# Mutating a minibinder against an AraC/XylS-type helix-turn-helix domain

The target was an HTH AraC/XylS-type domain-containing protein from Phocaeicola sartorii, and the sequence used may be just one domain of it. The site was a mostly helical surface near the end of that sequence, mixing hydrophobic and positively charged side chains.

Target: MPVGEDANPAFAALEQKVDEWIENRGYTVPALTIQQLAAELGTNRTYLSDYVNSKYSLSFRNWIAQLRIDYSKRLLI

Starting minibinder, 72 residues: DEEEEEDEDEEEEDELLEKELLRLFDELLVELGTTSEDTIKLFLFFFRAFTVEIKKQFIEVVREIVLEKKQQ

Predicted structure:
């Protein structure tokens, strides 16, 4: 719990870029890879993976899947 | 009890899951009119990349939405 709040200042900058990408529905692109997203966000694969694991407790693949499921739900409601 | 033909069962389960999803999408599109063909194509693209576990999760989400729409 204390570890998951803002333990890494570099994650704060990545968090803003990820949140904007989510707001812009970046996860709806078919064939999305962690390498492609890391390049888009100006980071690297390892850093992005660590961020996703730290904040969401999910692998990148499962994180994208959950974002897409939530999006699908909003479109179908 | 050393060898099991789980590969055959997984392929059948995957096929059944996709058929069930297509049935639910048809219900949403044709009977309820609450979505579009472009949206369904996107969701099929997502679905085919999901693991079996996540395919099941997605089907349950869609199933619940269909039930809610039918009650309206």
């Amino acid at each position: 719990m204390p570890v998951g709040e803002d333990a890494n200042p570099a994650f704060a900058a990545l968090e803003q870029k990820v949140d904007e990408w989510i707001e812009n529905r970046g996860y709806t692109v078919p064939a999305l890879t962690i390498q492609q997203l890391a390049a888009e966000l100006g980071t690297n694969r390892t850093y992005l993976s660590d961020y996703v694991n730290s904040k969401y407790s999910l692998s990148f693949r499962n994180w994208i899947a959950q974002l897409r499921i939530d999006y699908s739900k909003r479109l179908l409601i | 009890d050393e060898e099991e033909e789980e590969d055959e069962d997984e392929e059948e389960e995957d096929e059944l899951l996709e058929k069930e999803l297509l049935r639910l999408f048809d219900e949403l599109l044709v009977e309820l009119g609450t979505t579009s063909e472009d949206t369904i194509k996107l969701f099929l693209f997502f679905f085919r990349a999901f693991t079996v576990e996540i395919k099941k999760q997605f089907i349950e989400v869609v199933r619940e939405i269909v039930l809610e729409k039918k009650q309206q």

All structures and binding effects here were computed, not measured, and may be mistaken.

In the starting model, the binder's second and third helices and the loop between them lay along the target from Arg61 to Ile77, also reaching Thr28 and Pro30. A script chose the mutations, and each candidate was built on and compared with the reference, the best design up to that point. Mutated residues are always the binder's, and the partners they touch are the target's.

## I54S + Q57S

In the third helix, Ile54 rested on the target's Ala65, while Gln57 hydrogen-bonded to Gln66 and lay against Ile69. The candidate was predicted to bind worse. Ser54 only grazed Ala65 and Ile69, and Ser57 had no steady partner. Shortening both side chains probably left too much of this patch uncovered.

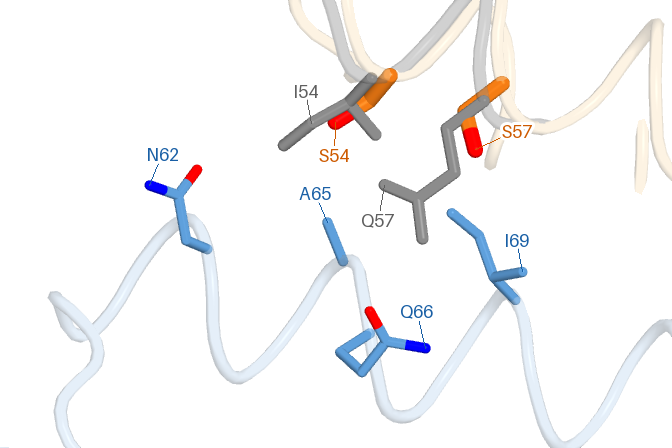
I54S + Q57S near target Asn62, Ala65, Gln66 and Ile69, with old side chains gray, new ones orange and target residues blue. Here and below, any dashes link polar atoms that lie close in one sampled model; the text follows the consensus of the predictions, so the two can differ.

## A49K + V61I

Ala49, ending the second helix, made a backbone hydrogen bond to the target's Arg61. The binder's Val61, in the third helix, leaned on Lys73. This pair was also predicted to bind worse. Both contacts survived, but the binder's Gln57 slipped off Ile69. The larger isoleucine may have shifted the helix, or the lysine may have been unwelcome near an arginine.

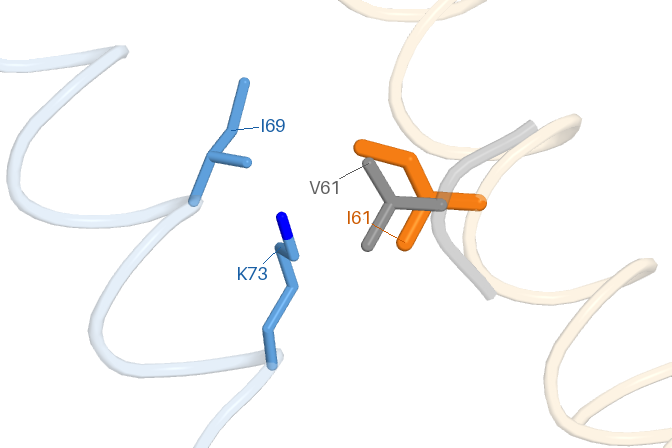
V61I with target Ile69 and Lys73.

## F50L + Q57D

Phe50, in the loop, covered the target's Ala65 and Ile69, and Gln57 spanned Gln66 and Ile69. Predicted binding was far worse, with no reliable placement of the binder from which to read contacts. Leucine lacks the broad face of a ring, and aspartate is short and charged, so either could have exposed Ile69.

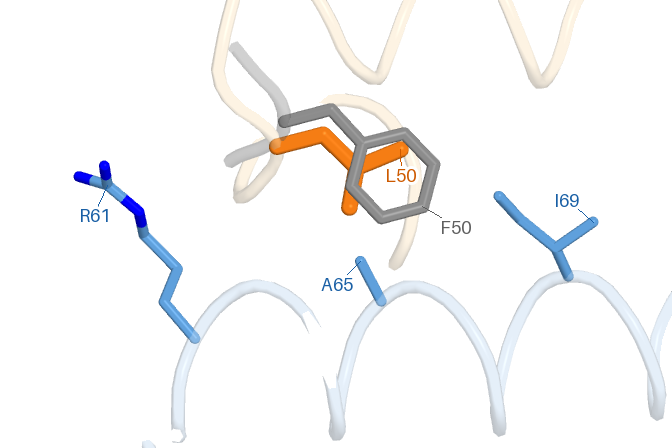
F50L with target Arg61, Ala65 and Ile69.

## T39V + F58W

Thr39, in the second helix, brushed the target's Leu75, while Phe58, in the third, sat on Ile69 and Ser72. The candidate was predicted to bind far worse, and its position on the target became uncertain. Tryptophan may have been too bulky for this central spot, though losing the threonine hydroxyl could also have mattered.

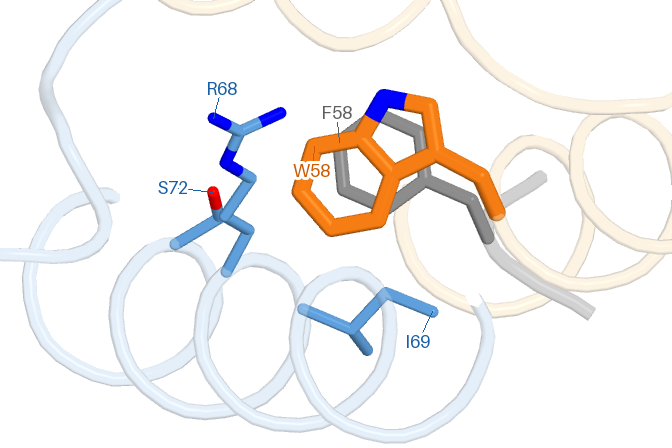
F58W with target Arg68, Ile69 and Ser72.

## F46H + A49F

Phe46, in the second helix, lay against the target's Thr28 and Arg68, and Ala49 bonded through its backbone to Arg61. Again the prediction was for far worse binding, without a dependable model of the complex. Histidine offers a smaller, more polar ring, while a phenylalanine in place of alanine may have crowded the end of the helix.

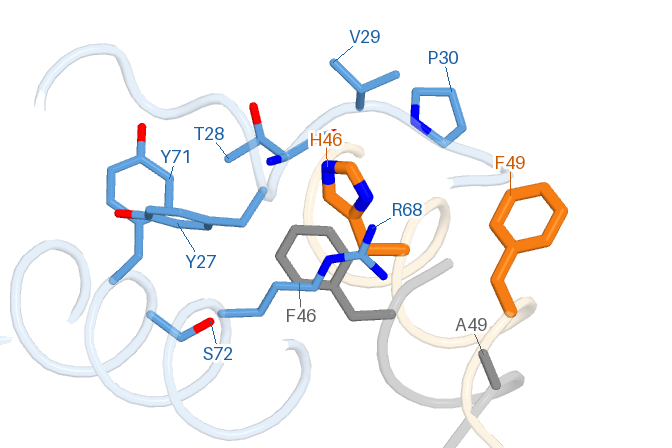
F46H + A49F with target Tyr27, Thr28, Val29, Pro30, Arg68, Tyr71 and Ser72.

## F46M + Q57F

These mutations replaced the ring against the target's Thr28 and Arg68 and the amide bonded to Gln66. The resulting binder was predicted to bind far worse and found no clear seat. Methionine, like histidine, may have been a poor substitute for a flat hydrophobic face beside arginine, and Phe57 may have been too large.

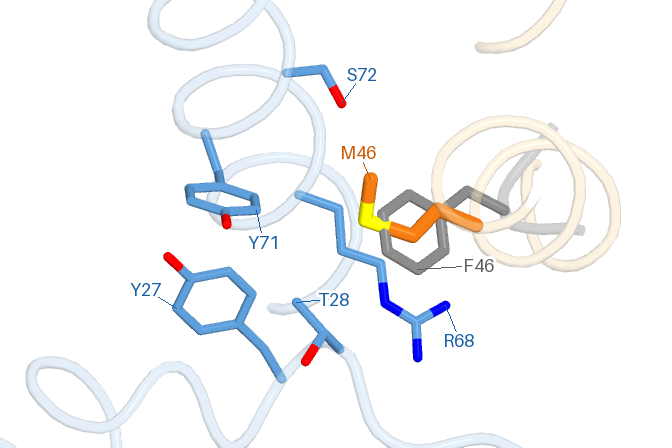
F46M with target Tyr27, Thr28, Arg68, Tyr71 and Ser72.

## L42A + Q57E

Leu42, in the second helix, lightly touched the target's Thr28 and Tyr71, and Gln57 met Gln66 and Ile69. The pair was predicted to bind far worse, leaving the docking unresolved. Glutamate keeps glutamine's shape but would put a charge against Ile69, and alanine could have loosened the packing around the second helix.

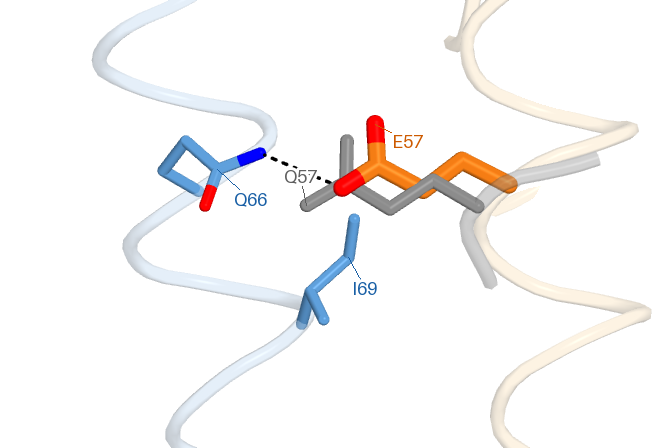
Q57E with target Gln66 and Ile69.

## D9A + I54K

Asp9, in the first helix, had no steady target contact, and Ile54 rested on Ala65. This candidate was predicted to bind better and became the reference. Lys54 stretched across the target's Asn62, Ala65 and Ile69 and hydrogen-bonded to Gln66. The binder's Phe46 also gained Tyr71, and Phe50 gained Arg68. A hydrocarbon stem with a polar tip plausibly suited this mixed patch, although Ala9, still out of contact, could have helped indirectly.

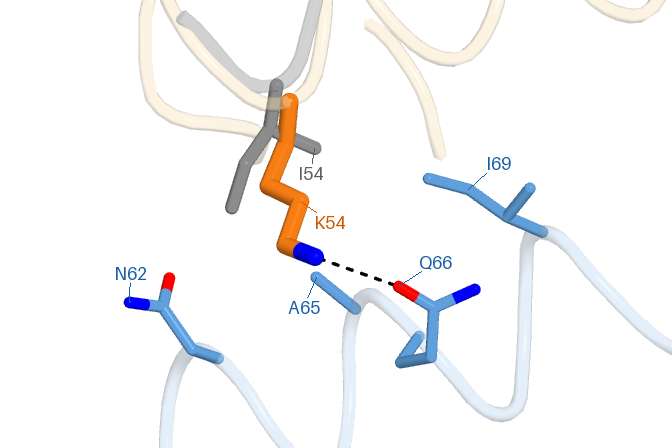
I54K with target Asn62, Ala65, Gln66 and Ile69.

## K54E + I65M

Lys54 held those new contacts, and the binder's Ile65, further along the third helix, lay on the target's Lys73 and Leu76. Binding was predicted to be far worse, and no trustworthy arrangement emerged. Glutamate cannot donate a hydrogen bond as lysine did, and flexible methionine may have fitted less snugly than branched isoleucine.

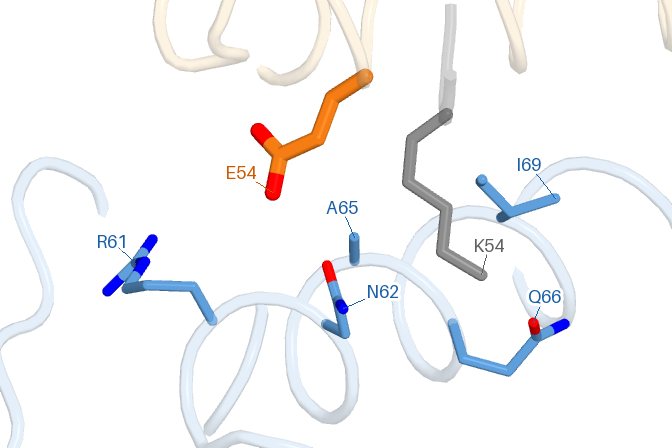
K54E with target Arg61, Asn62, Ala65, Gln66 and Ile69.

## V62A + K69L

In the third helix, Val62 grazed the target's Leu76, and Lys69 hydrogen-bonded to that residue's backbone. The candidate was predicted to bind far worse and could not be placed with confidence. A leucine side chain cannot make that bond, and alanine may have left a gap beside Leu76 or within the binder.

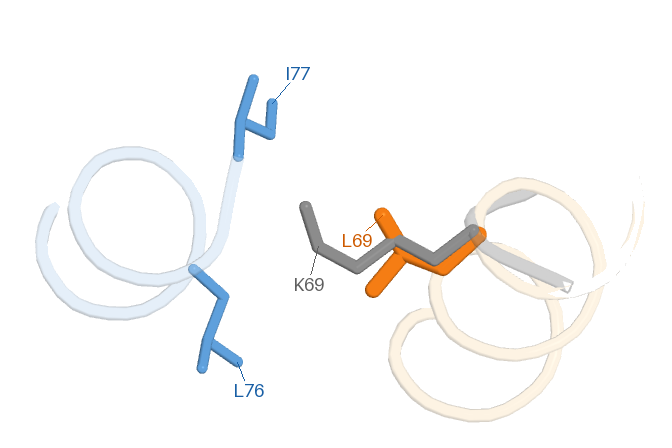
K69L, with the variant laid onto the earlier design's pose, near target Leu76 and Ile77.

## K54A + V62I

Lys54 reached the target's Asn62, Ala65, Gln66 and Ile69, whereas the binder's Val62 just skimmed Leu76. This pair was predicted to bind about as well as the reference, which was retained. Ala54 only brushed Ala65 and Ile69, and Ile62 stayed in light contact with Leu76. The contacts did not explain why losing lysine cost so little. It may have been dispensable, or isoleucine may have compensated.

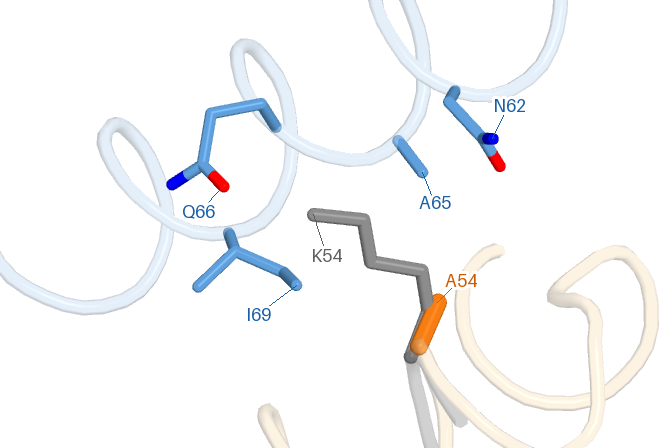
K54A with target Asn62, Ala65, Gln66 and Ile69.

## A49V + F58M

Ala49 supplied a backbone hydrogen bond to the target's Arg61, and Phe58 covered Ile69 and Ser72. Far worse binding was predicted, with no settled orientation. Together with the tryptophan candidate, this suggested a need for phenylalanine's particular shape at position 58, but branched valine could also have strained the end of the second helix.

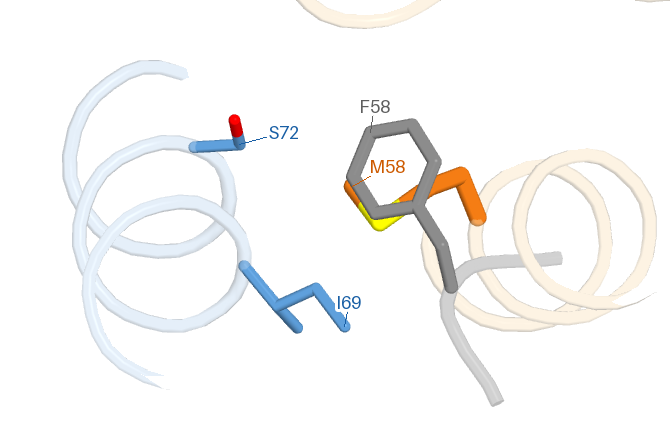
F58M with target Ile69 and Ser72.

## F50Y + V62A

Phe50 lay across the target's Ala65, Arg68 and Ile69, and Val62 was at the edge of Leu76. The candidate was predicted to bind far worse, and its interface could not be modelled reliably. Tyrosine may have buried a hydroxyl without a partner. However, V62A had now appeared in two large predicted losses and might have caused both.

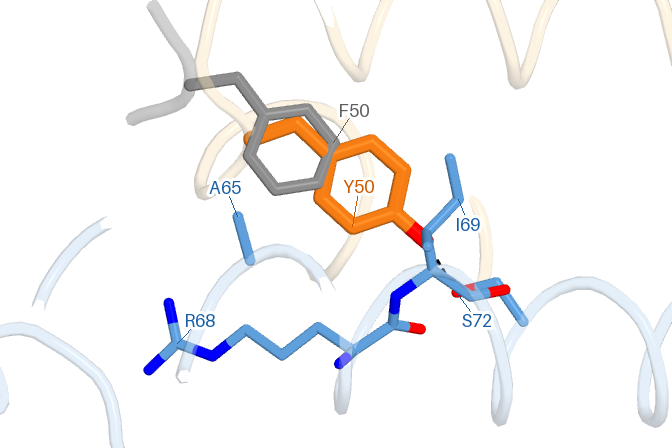
F50Y with target Ala65, Arg68, Ile69 and Ser72.

## L24Q + T51D

Leu24, in the first helix, had no lasting target contact, and Thr51, in the loop, leaned on Arg61. The pair was predicted to bind better and was carried forward as the reference. Gln24 stayed clear of the target, and Asp51 only grazed Asn62. Elsewhere, the binder's Leu32 replaced its Leu28 against Leu76, Leu42 settled on Tyr71, and Phe45 gained Arg68. A small reseating of the binder seemed a likelier explanation than any direct contact of the new residues.

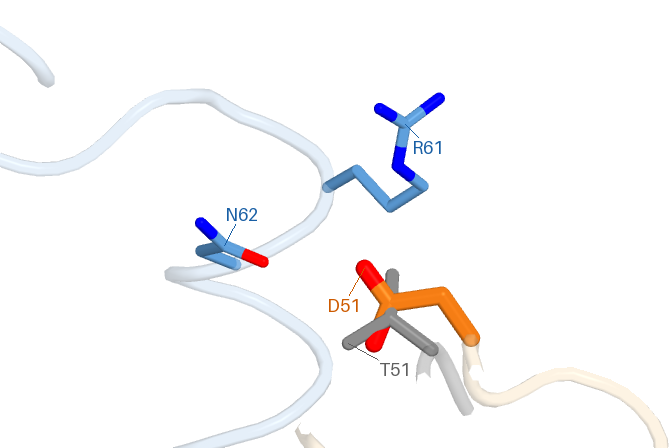
T51D with target Arg61 and Asn62.

## F43M + K54N

Phe43, in the second helix, covered the target's Ser72, Leu75 and Leu76. Lys54 now touched Asn62 and Ala65 and bonded to Gln66. The prediction was for better binding, making this the new reference. Met43 kept only Leu76, but the binder's Thr35 gained Leu76 and Thr39 closed onto Leu75. Asn54 hydrogen-bonded to Asn62 and still met Ala65. The slimmer methionine may have let its neighbors approach, and the amide pairing may also have helped.

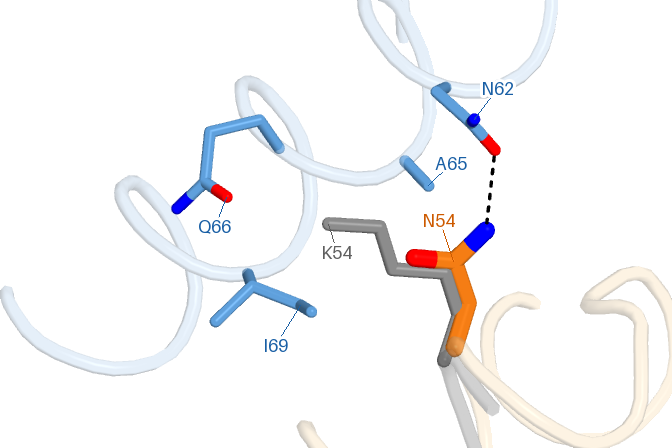
K54N with target Asn62, Ala65, Gln66 and Ile69.

## A49G + K69R

By now Ala49 only brushed the target's Arg68, while the binder's Lys69 still bonded to the backbone of Leu76. Predicted binding was essentially unchanged, and the reference stayed. Gly49 had no steady contact, and Arg69 kept the hydrogen bond. There was apparently little to lose at position 49, and either long, positive donor could serve at 69.

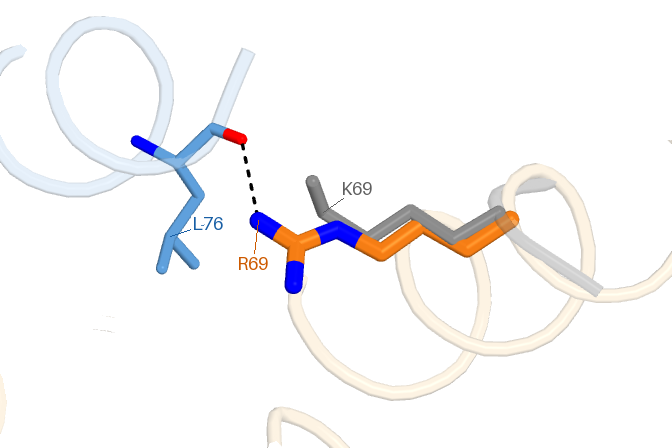
K69R with target Leu76.

## D51Q + Q57V

Asp51 lightly touched the target's Arg61 and Asn62, and Gln57 bonded to Gln66 while covering Ile69. This candidate was predicted to bind about the same and was not adopted. Gln51 leaned on Arg61, and Val57 kept Ile69 without the hydrogen bond. Covering Ile69 may therefore have mattered more than bonding to Gln66, unless Gln51 offset a loss.

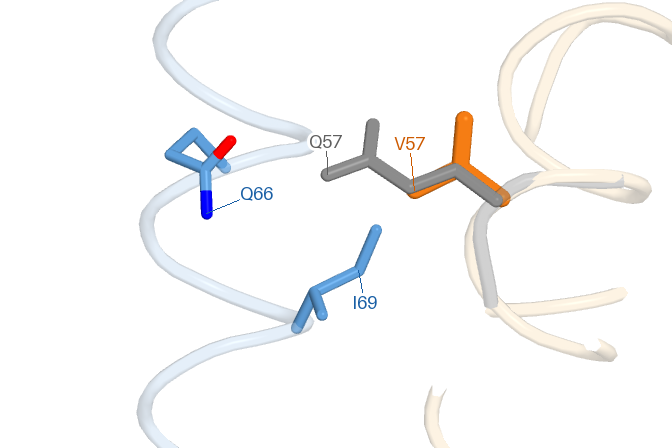
Q57V with target Gln66 and Ile69.

## The final design

The best design carried D9A + L24Q + F43M + T51D + I54N relative to the start. It was predicted to bind far better than the starting binder, with a confidently modelled interface.

Final sequence: DEEEEEDEAEEEEDELLEKELLRQFDELLVELGTTSEDTIKLMLFFFRAFDVENKKQFIEVVREIVLEKKQQ

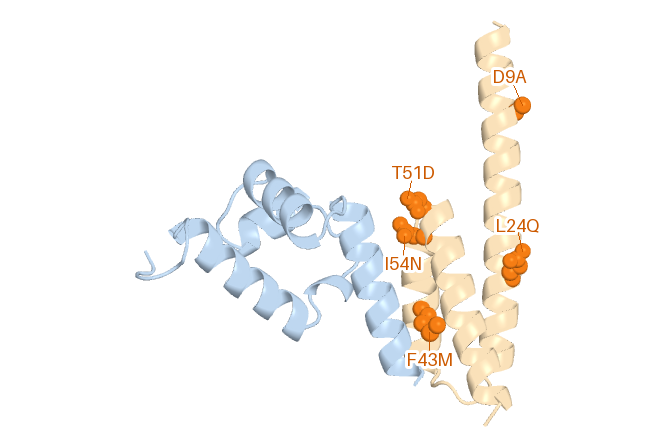
The final complex, with the target pale blue, the binder pale orange and side chains that differ from the start as orange spheres.

## What the predictions favor for this target

Every candidate changed two residues, so preferences at single positions remained inferences. The predictions favored a core of binder phenylalanines: Phe46 against the target's Thr28, Arg68 and Tyr71, Phe50 over Ala65, Arg68 and Ile69, and Phe58 on Ile69 and Ser72. Every candidate that replaced one, even with another aromatic, was predicted to bind far worse. The binder's Phe45, never mutated, extended this surface to Val29 and Pro30.

Toward the target's Lys73, Leu75 and Leu76, the models favored mostly medium-sized hydrophobic side chains: the binder's Leu32, Met43, Val61 and Ile65, supported by Thr35 and Thr39. Leu42 covered the target's Tyr71. Valine or isoleucine suited binder position 62, and lysine or arginine at 69 reached the target's backbone.

Near the target's Asn62 and Gln66, the predicted gains came with a hydrogen-bond donor, asparagine or lysine, at binder position 54, although alanine was tolerated. Position 57 appeared to need an uncharged side chain of moderate size over Ile69, such as glutamine or valine. Position 51 was more permissive.

Beyond replacing the core rings, the predictions argued against acidic residues at binder positions 54 and 57, serine or phenylalanine at 57, anything larger than alanine at 49, alanine at 42 or 62, methionine at 65 and leucine at 69.